A binder for this site on a bacterial TfoX N-terminal domain-containing protein faces a mixed chemical problem. The surface, built mostly from strands and loops, sets aromatic and aliphatic side chains among serines and charged residues, so the binder must cover nonpolar groups without stranding polar ones away from water or a partner. The structures and binding effects described here, however plausible, are computed rather than measured.

The target sequence is MTSDERYAELVKAYLIQPGVSQEGRGFGASSLRVGGRIFAMLSSSGQFVVKLPGRRVKELIASGDGDRFDPRGGRPLKEWLALRDSSSQDWDALTREALEFVRSNSS

The starting design, a 66-residue minibinder, is SLIEAAEKVLPHASPEERRLFESLIRRIRALQAAGEGDSAESKELEKELFNAYIDYVLKKQEEEEQ

A model of the two together, with the target as the first chain:
Amino acid sequence: MTSDERYAELVKAYLIQPGVSQEGRGFGASSLRVGGRIFAMLSSSGQFVVKLPGRRVKELIASGDGDRFDPRGGRPLKEWLALRDSSSQDWDALTREALEFVRSNSS
Amino acid sequence: SLIEAAEKVLPHASPEERRLFESLIRRIRALQAAGEGDSAESKELEKELFNAYIDYVLKKQEEEEQ
């Protein structure tokens, strides 16, 4: 299963959640949003990217599972993890963490 | 499309961001008009536009969270 196919299955599962929407269809992998705020996407290179608390991002970097997302190569984003292809992390579990994190910040 | 998405954010972007988006869009459109929309050059410019667009969107989201 390709990264695109794996992400598409994830999107189907999350679009049924209250307030979840998809934006940017037709230009690579589209972002998943809750309340208009992005919590998951694919990068231009096909990496899985999720919004997580800074402490969680640090943990996943330390375990070798990813890096801070840096789409233009000069400003790594502290609350965005780009998951390495070699990671054994469950995309669905990370997406649940991201959804809950972004929902909790929607005040 | 990516070009359409980027064009929608132009009125809200900084002058520097607008120049970047407009430059990439012009170059992609020029390749499309020349029949080279599937070229490696066109694909690379589309990746650059996508990355610039996503960087913009995530910065705006981060600003709204402050």
């Amino acid at each position: 299963m390709t990264s695109d196919e794996r992400y598409a299955e994830l999107v189907k599962a999350y679009l049924i959640q209250p307030g979840v929407s998809q934006e940017g269809r037709g230009f690579g992998a589209s972002s998943l949003r809750v309340g208009g705020r992005i919590f998951a996407m694919l990068s231009s290179s096909g990496q899985f990217v999720v919004k997580l608390p800074g402490r969680r991002v640090k943990e996943l970097i330390a375990s070798g599972d990813g890096d801070r997302f840096d789409p233009r190569g000069g400003r790594p984003l502290k609350e965005w993890l780009a998951l390495r292809d070699s990671s054994s992390q469950d995309w669905d579990a990370l997406t649940r963490e991201a959804l809950e994190f972004v929902r909790s910040n929607s005040s | 499309s990516l070009i359409e998405a980027a064009e929608k954010v132009l009125p809200h972007a900084s002058p520097e961001e607008r120049r970047l988006f407009e430059s990439l869009i012009r170059r992609i459109r020029a390749l499309q008009a020349a029949g080279e929309g599937d070229s490696a050059e066109s694909k690379e410019l589309e990746k650059e536009l996508f990355n610039a667009y996503i960087d913009y969107v995530l910065k705006k989201q981060e600003e709204e969270e402050q």

Most of the starting interface comes from the binder's third helix, between F50 and E65, while L2 and A5 of its first helix rest against target F27. Each design below makes one binder mutation in the incumbent, meaning the best design so far.

The first design is E65R. In the third helix, binder E65 forms a salt bridge with target K51 but also lies near the negatively charged target E79. If E65R is made, the binder is predicted to bind the target far worse. Arginine reverses the arrangement, pairing with target E79 and facing a like charge in target K51. The exchange looks even on paper, so the result suggests that the wider surroundings prefer an acid. The starting design remains the incumbent.

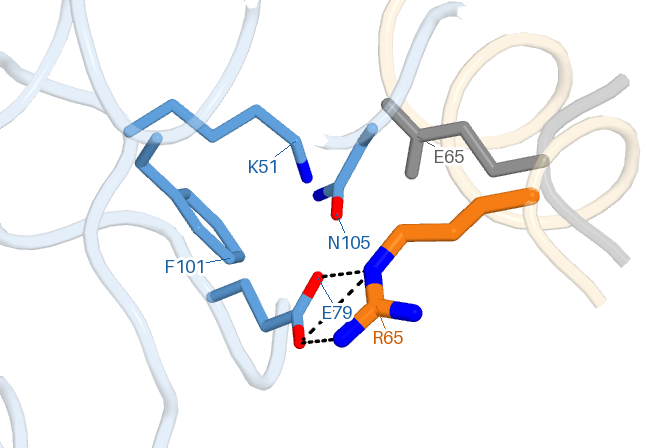
Binder mutation E65R is shown with the old side chain in gray, the new one in orange, and target K51, E79, F101 and N105 in blue. Here and below, any dashes link polar atoms that lie close in one sampled model; the discussion ignores those that don't recur across predictions.

S39T alters a binder loop residue that has no lasting contact with the target. Should S39T be made, recognition of the target is predicted to continue essentially unaltered. Threonine also stays clear of the target, which probably explains why its extra methyl group matters little, although binder L58 loses touch with target M41. The mutation is not kept.

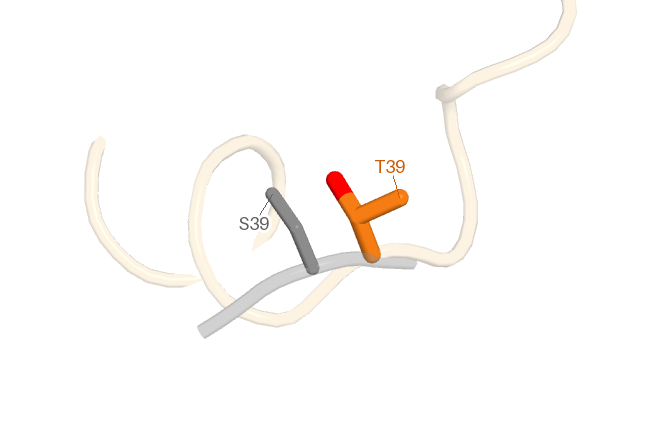
Binder mutation S39T is shown, with no target residue near enough to draw.

Y53L replaces a third-helix tyrosine that leans on target F27. The Y53L mutant should, by prediction, bind the target less avidly than the incumbent. Leucine still reaches target F27, as binder I54 now does, but it may be a poorer partner for an aromatic ring. Farther away, binder F50 leaves target S43, and target R75 loses its salt bridge to binder E62 while lying near the positive charge of binder K59, so the cost need not be local. Tyrosine stays.

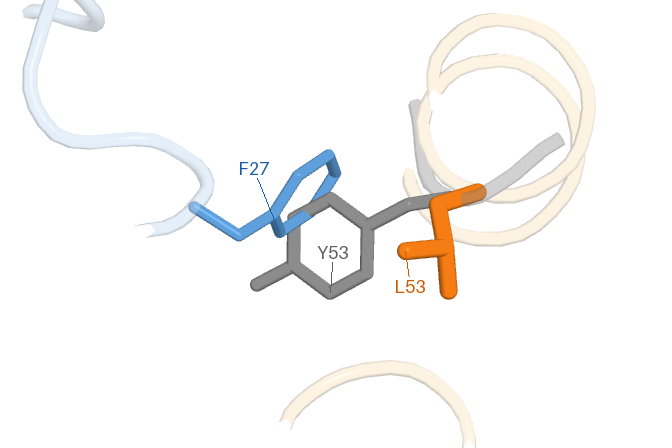
Binder mutation Y53L is shown beside target F27.

I54Y puts a ring in place of a third-helix isoleucine that lies against target M41 and F69. One would expect the I54Y variant, compared with the incumbent, to bind the target about as tightly. The tyrosine hydrogen-bonds to target S31 and touches target I38 and M41. Binder F50 and E62 pick up contacts too, but binder Y53 parts from target F27 and binder L58 from target M41. Gains and losses seem to cancel, and the incumbent is unchanged.

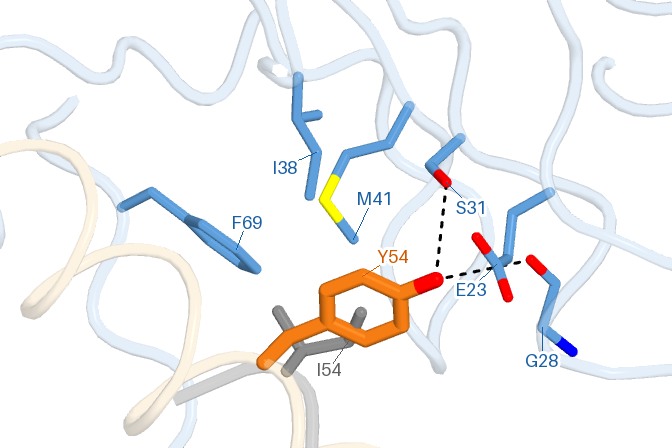
Binder mutation I54Y is shown among target residues including S31, I38, M41 and F69.

E65N removes the charge from the binder glutamate that pairs with target K51 and neighbors target E79. Here E65N lowers predicted binding. The shorter, neutral asparagine only grazes target R37. Any relief from repulsion by target E79 apparently fails to repay the lost salt bridge, a reading that also fits E65R. Glutamate is retained.

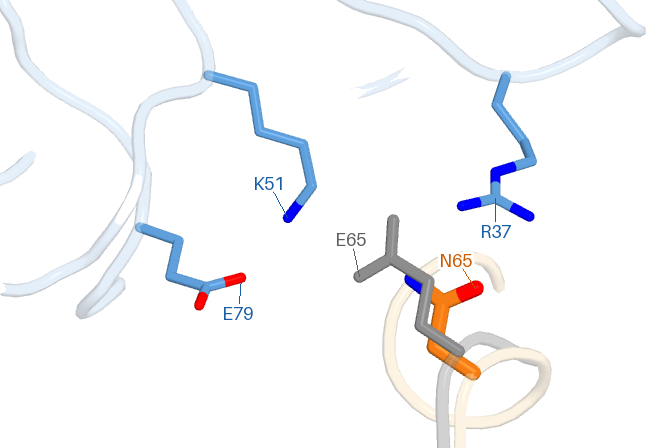
Binder mutation E65N is shown with target R37, K51 and E79.

N51V changes a third-helix asparagine that hydrogen-bonds to target S44 and to the backbone of target P71, while also resting on that proline. All told, the N51V variant is predicted to bind the target more weakly. Valine touches target P71 and R72, and binder F50 slips off target S43. A hydrocarbon side chain cannot replace the amide's hydrogen bonds, which is the likely cost. The design is set aside.

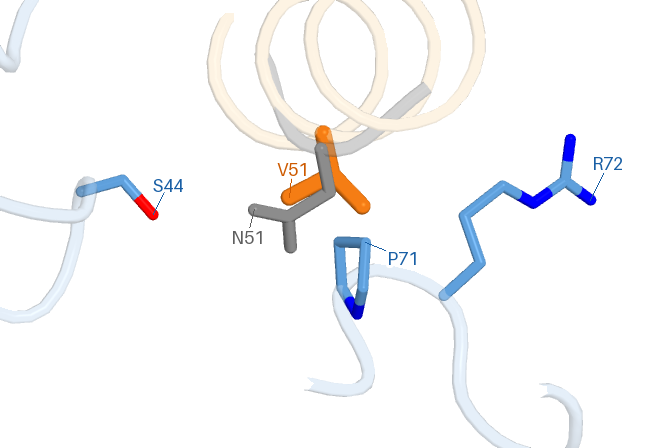
Binder mutation N51V is shown with target S44, P71 and R72.

L58I swaps isomers in the third helix, where leucine sits in a hydrophobic patch formed by target I38, M41, F69, L77 and W80. If L58I is made, the binder is predicted to bind the target better. Isoleucine touches only target F69, L77 and W80. Meanwhile, binder E62 trades its salt bridge with target R75 for a hydrogen bond to target W80, and binder Y53 leaves target F27. Branching closer to the backbone may let the helix seat more comfortably, even though the side chain reaches less of the patch. The L58I design becomes the incumbent.

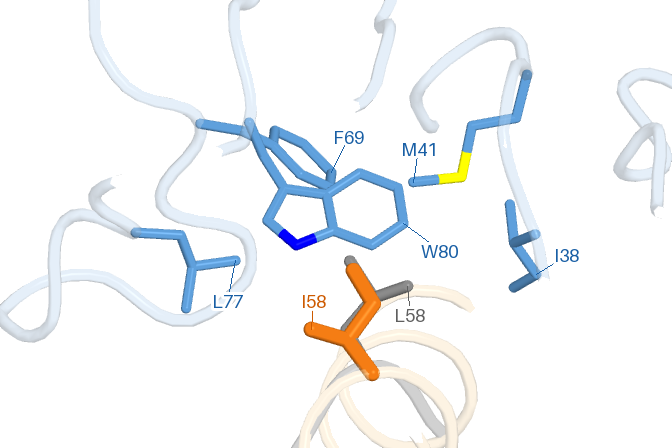
Binder mutation L58I is shown with target I38, M41, F69, L77 and W80.

E46S shortens and neutralizes a third-helix residue that makes no persistent contact with the target. Should E46S be made, modelled recognition of the target will stay much as it is. Serine makes no such contact either, and a new hydrogen bond between binder Y53 and target R33 brings no evident benefit. The position seems peripheral, and the mutation is not carried forward.

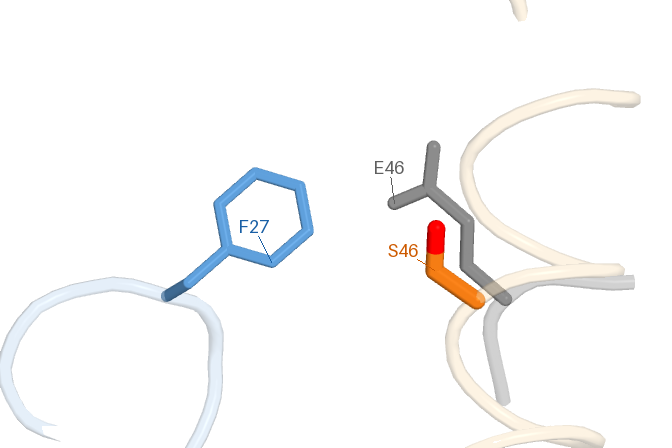
Binder mutation E46S is shown with target F27.

N51D turns an amide into a carboxylate where the binder hydrogen-bonds to target S44 and the backbone of target P71. The N51D mutant is expected to bind the target about as avidly as the incumbent does. Aspartate keeps the bond to target S44 and still rests on target P71, but loses the backbone bond. Its similar shape and ability to accept a hydrogen bond appear sufficient in this setting. The incumbent keeps asparagine.

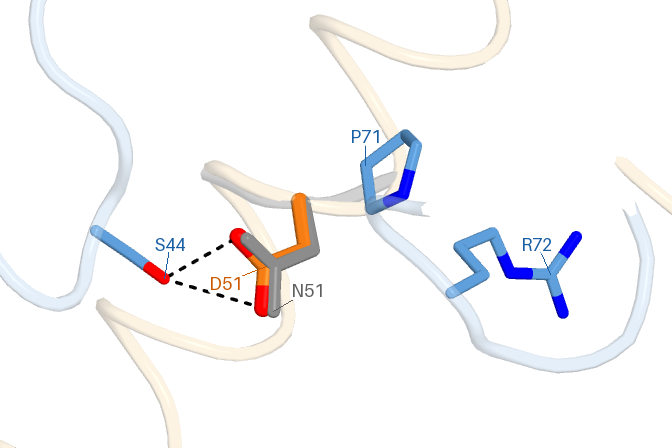
Binder mutation N51D is shown with target S44, P71 and R72.

K59V replaces a third-helix lysine whose positive charge lies close to that of target R75. One would expect the K59V variant, compared with the incumbent, to bind the target more weakly. Valine merely brushes target R75. Removing a repulsion ought to help, so the contacts do not explain the result; one possibility is that valine supports a helix less well than lysine. Lysine stays.

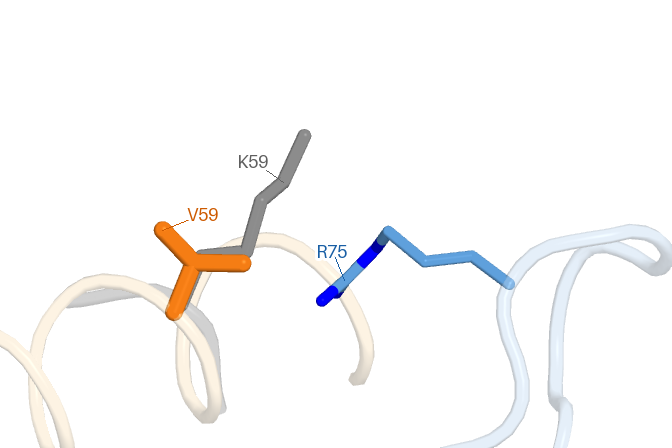
Binder mutation K59V is shown beside target R75.

D55Y changes a third-helix aspartate that touches target P71 and R72 and, in this incumbent, forms a salt bridge with target R75. Here D55Y raises predicted binding. Tyrosine spreads across target P71, R72, R75 and L77. Proline, leucine and the stems of arginines all offer nonpolar surface to a ring, and covering it probably outweighs losing both the salt bridge and binder N51's bond to the target P71 backbone. The incumbent now carries L58I and D55Y.

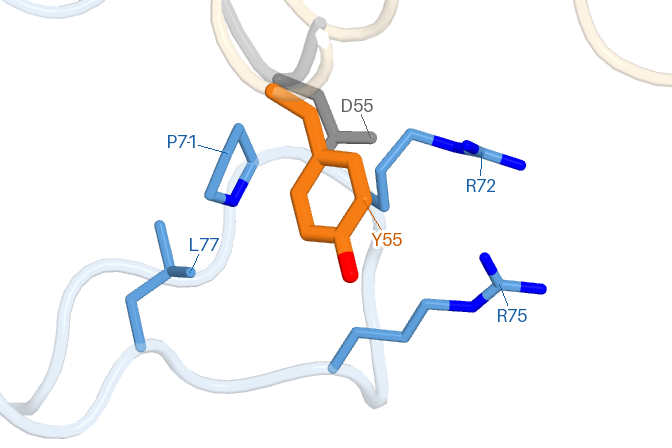
Binder mutation D55Y is shown with target P71, R72, R75 and L77.

I58Y introduces tyrosine where the binder's isoleucine meets target F69, L77 and W80. All told, the I58Y variant is computed to bind the target far more weakly. The ring keeps those partners and extends to target I38 and M41, but binder F50 and N51 both lose hold of target S44. Its bulk may shift the helix, and its hydroxyl may be poorly suited to such nonpolar surroundings. Isoleucine is retained.

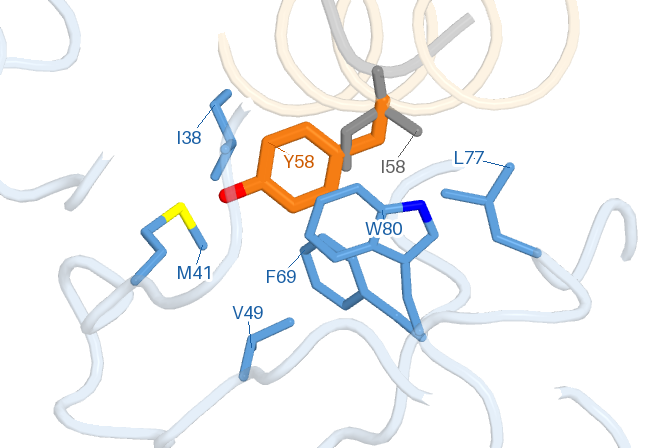
Binder mutation I58Y is shown with target I38, M41, V49, F69, L77 and W80.

N51D is now made alongside binder Y55, in an incumbent whose asparagine hydrogen-bonds to target S44 and rests on target P71. If N51D is made here, the binder is predicted to bind the target worse. Aspartate preserves both interactions, so the contacts offer no explanation. Perhaps the tyrosine one turn away makes a charge harder to hydrate. The mutation is dropped, and it shows that a neutral result in one background need not transfer to another.

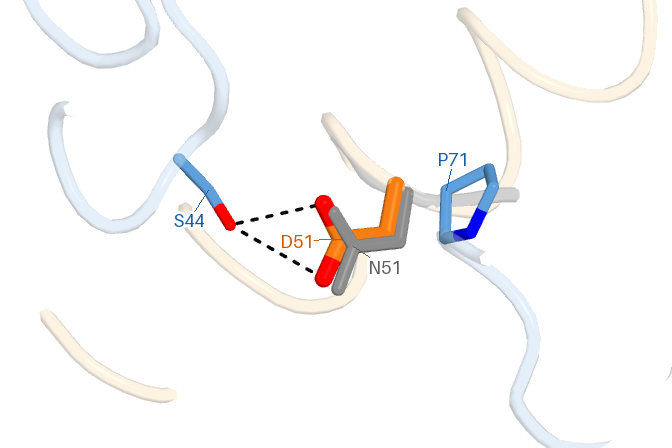
Binder mutation N51D is shown with target S44 and P71.

E65R is also revisited, with the binder's glutamate now bridging to both target R37 and K51 while still near target E79. Should E65R be made, recognition of the target is predicted to deteriorate. Arginine pairs with target E79 and touches target N105, but again confronts target K51. Binder Q61 gains a backbone hydrogen bond with target R37, while binder E62 loses its bond to target W80. The basic neighbors probably set the preference at this position, and glutamate stays.

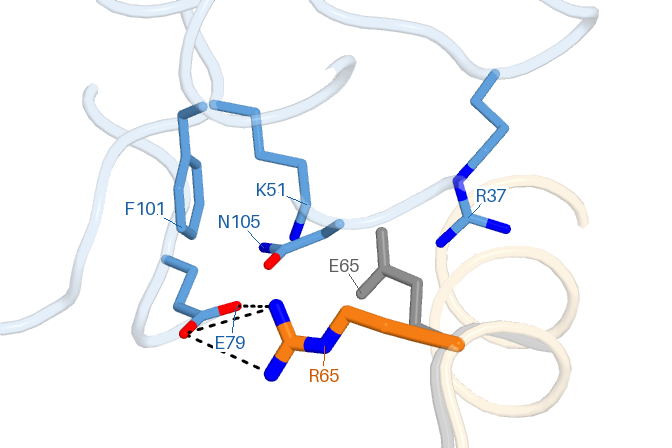
Binder mutation E65R is shown with target R37, K51, E79, F101 and N105.

I58W places an indole where the binder's isoleucine contacts target F69, L77 and W80. The I58W mutant is expected to bind the target far less avidly than the incumbent. Tryptophan adds target I38, M41 and V49 to those partners. Elsewhere, binder L20 reaches target R72 and binder Y55 bonds to the backbone of target R75, while binder I54 leaves target P71. As with tyrosine, the likely trouble is size: a crowded side chain can touch many neighbors and still fit badly. The incumbent stands.

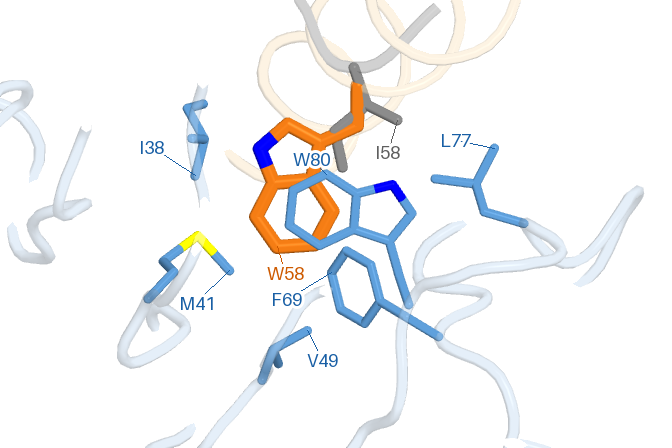
Binder mutation I58W is shown with target I38, M41, V49, F69, L77 and W80.

N51Y enlarges the binder residue that bonds to target S44 and lies against target P71. One would expect the N51Y variant to bind the target more weakly than the incumbent. Tyrosine hydrogen-bonds to target S43 and S45 instead and touches target F69 and P71. Binder Q61 meets target W80, but binder Y55 loses target L77. The longer side chain may disturb a fit that the compact amide satisfies, and asparagine is kept.

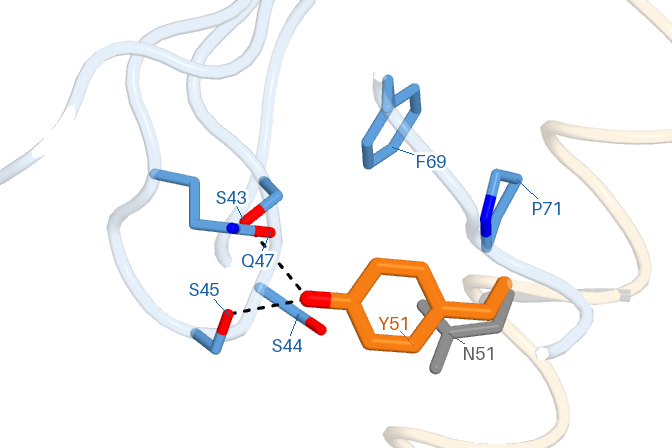
Binder mutation N51Y is shown with target S43, S44, S45, Q47, F69 and P71.

K59F substitutes phenylalanine for a binder lysine that, in this incumbent, just skims target L77. Here K59F sharply lowers predicted binding. The ring finds no stable partner on the target, and binder E62 ends up near the like charge of target E79. That repulsion and an uncovered hydrophobic group may contribute, though the contacts hardly account for so large a loss. The mutation is rejected.

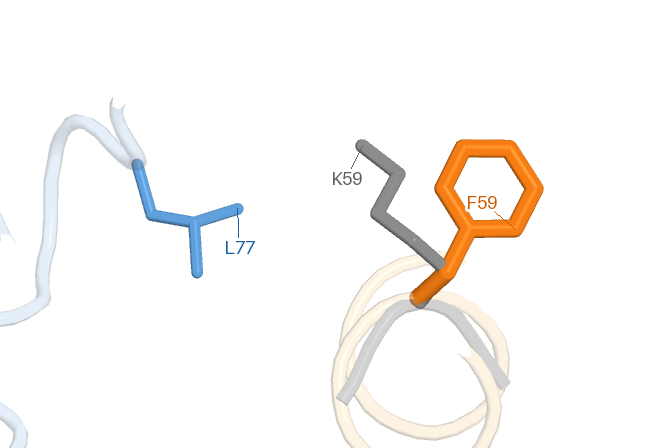
Binder mutation K59F is shown beside target L77.

The best design overall combines L58I and D55Y. It is predicted to bind far better than the starting design, and its interface is modelled with confidence.

Its sequence is SLIEAAEKVLPHASPEERRLFESLIRRIRALQAAGEGDSAESKELEKELFNAYIYYVIKKQEEEEQ

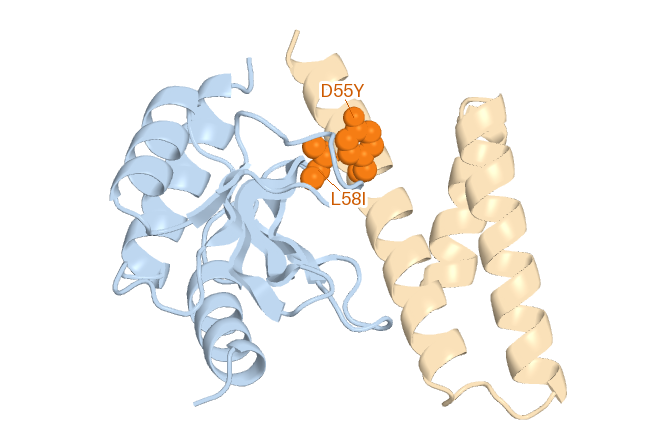
The whole final complex is shown with the target in pale blue, the binder in pale orange, and the mutated binder side chains I58 and Y55 as orange spheres.

For this target, the predictions favor a helix with a closely fitted nonpolar center and polar partners on either side. At the center, binder position 58 does best with isoleucine against target F69, L77 and W80, and position 55 with tyrosine across target P71, R72, R75 and L77. Binder I54 covers target M41, F69 and P71, although tyrosine is tolerated there in the starting design.

On one side, binder position 51 favors a small neutral amide that hydrogen-bonds to target S44. On the other, binder position 65 favors glutamate within reach of target R37 and K51. Further contacts, not tested by mutation, join binder L2 to target F27, binder F50 to target A29 and S44, binder Q61 to target R37 and I38, and binder E62 to target W80.

The predictions also favor keeping binder Y53 and K59, despite their lack of firm contacts in the final interface. They argue against large aromatics at binder position 58, arginine or asparagine at 65, valine or phenylalanine at 59, and valine, tyrosine or, once binder Y55 is present, aspartate at 51.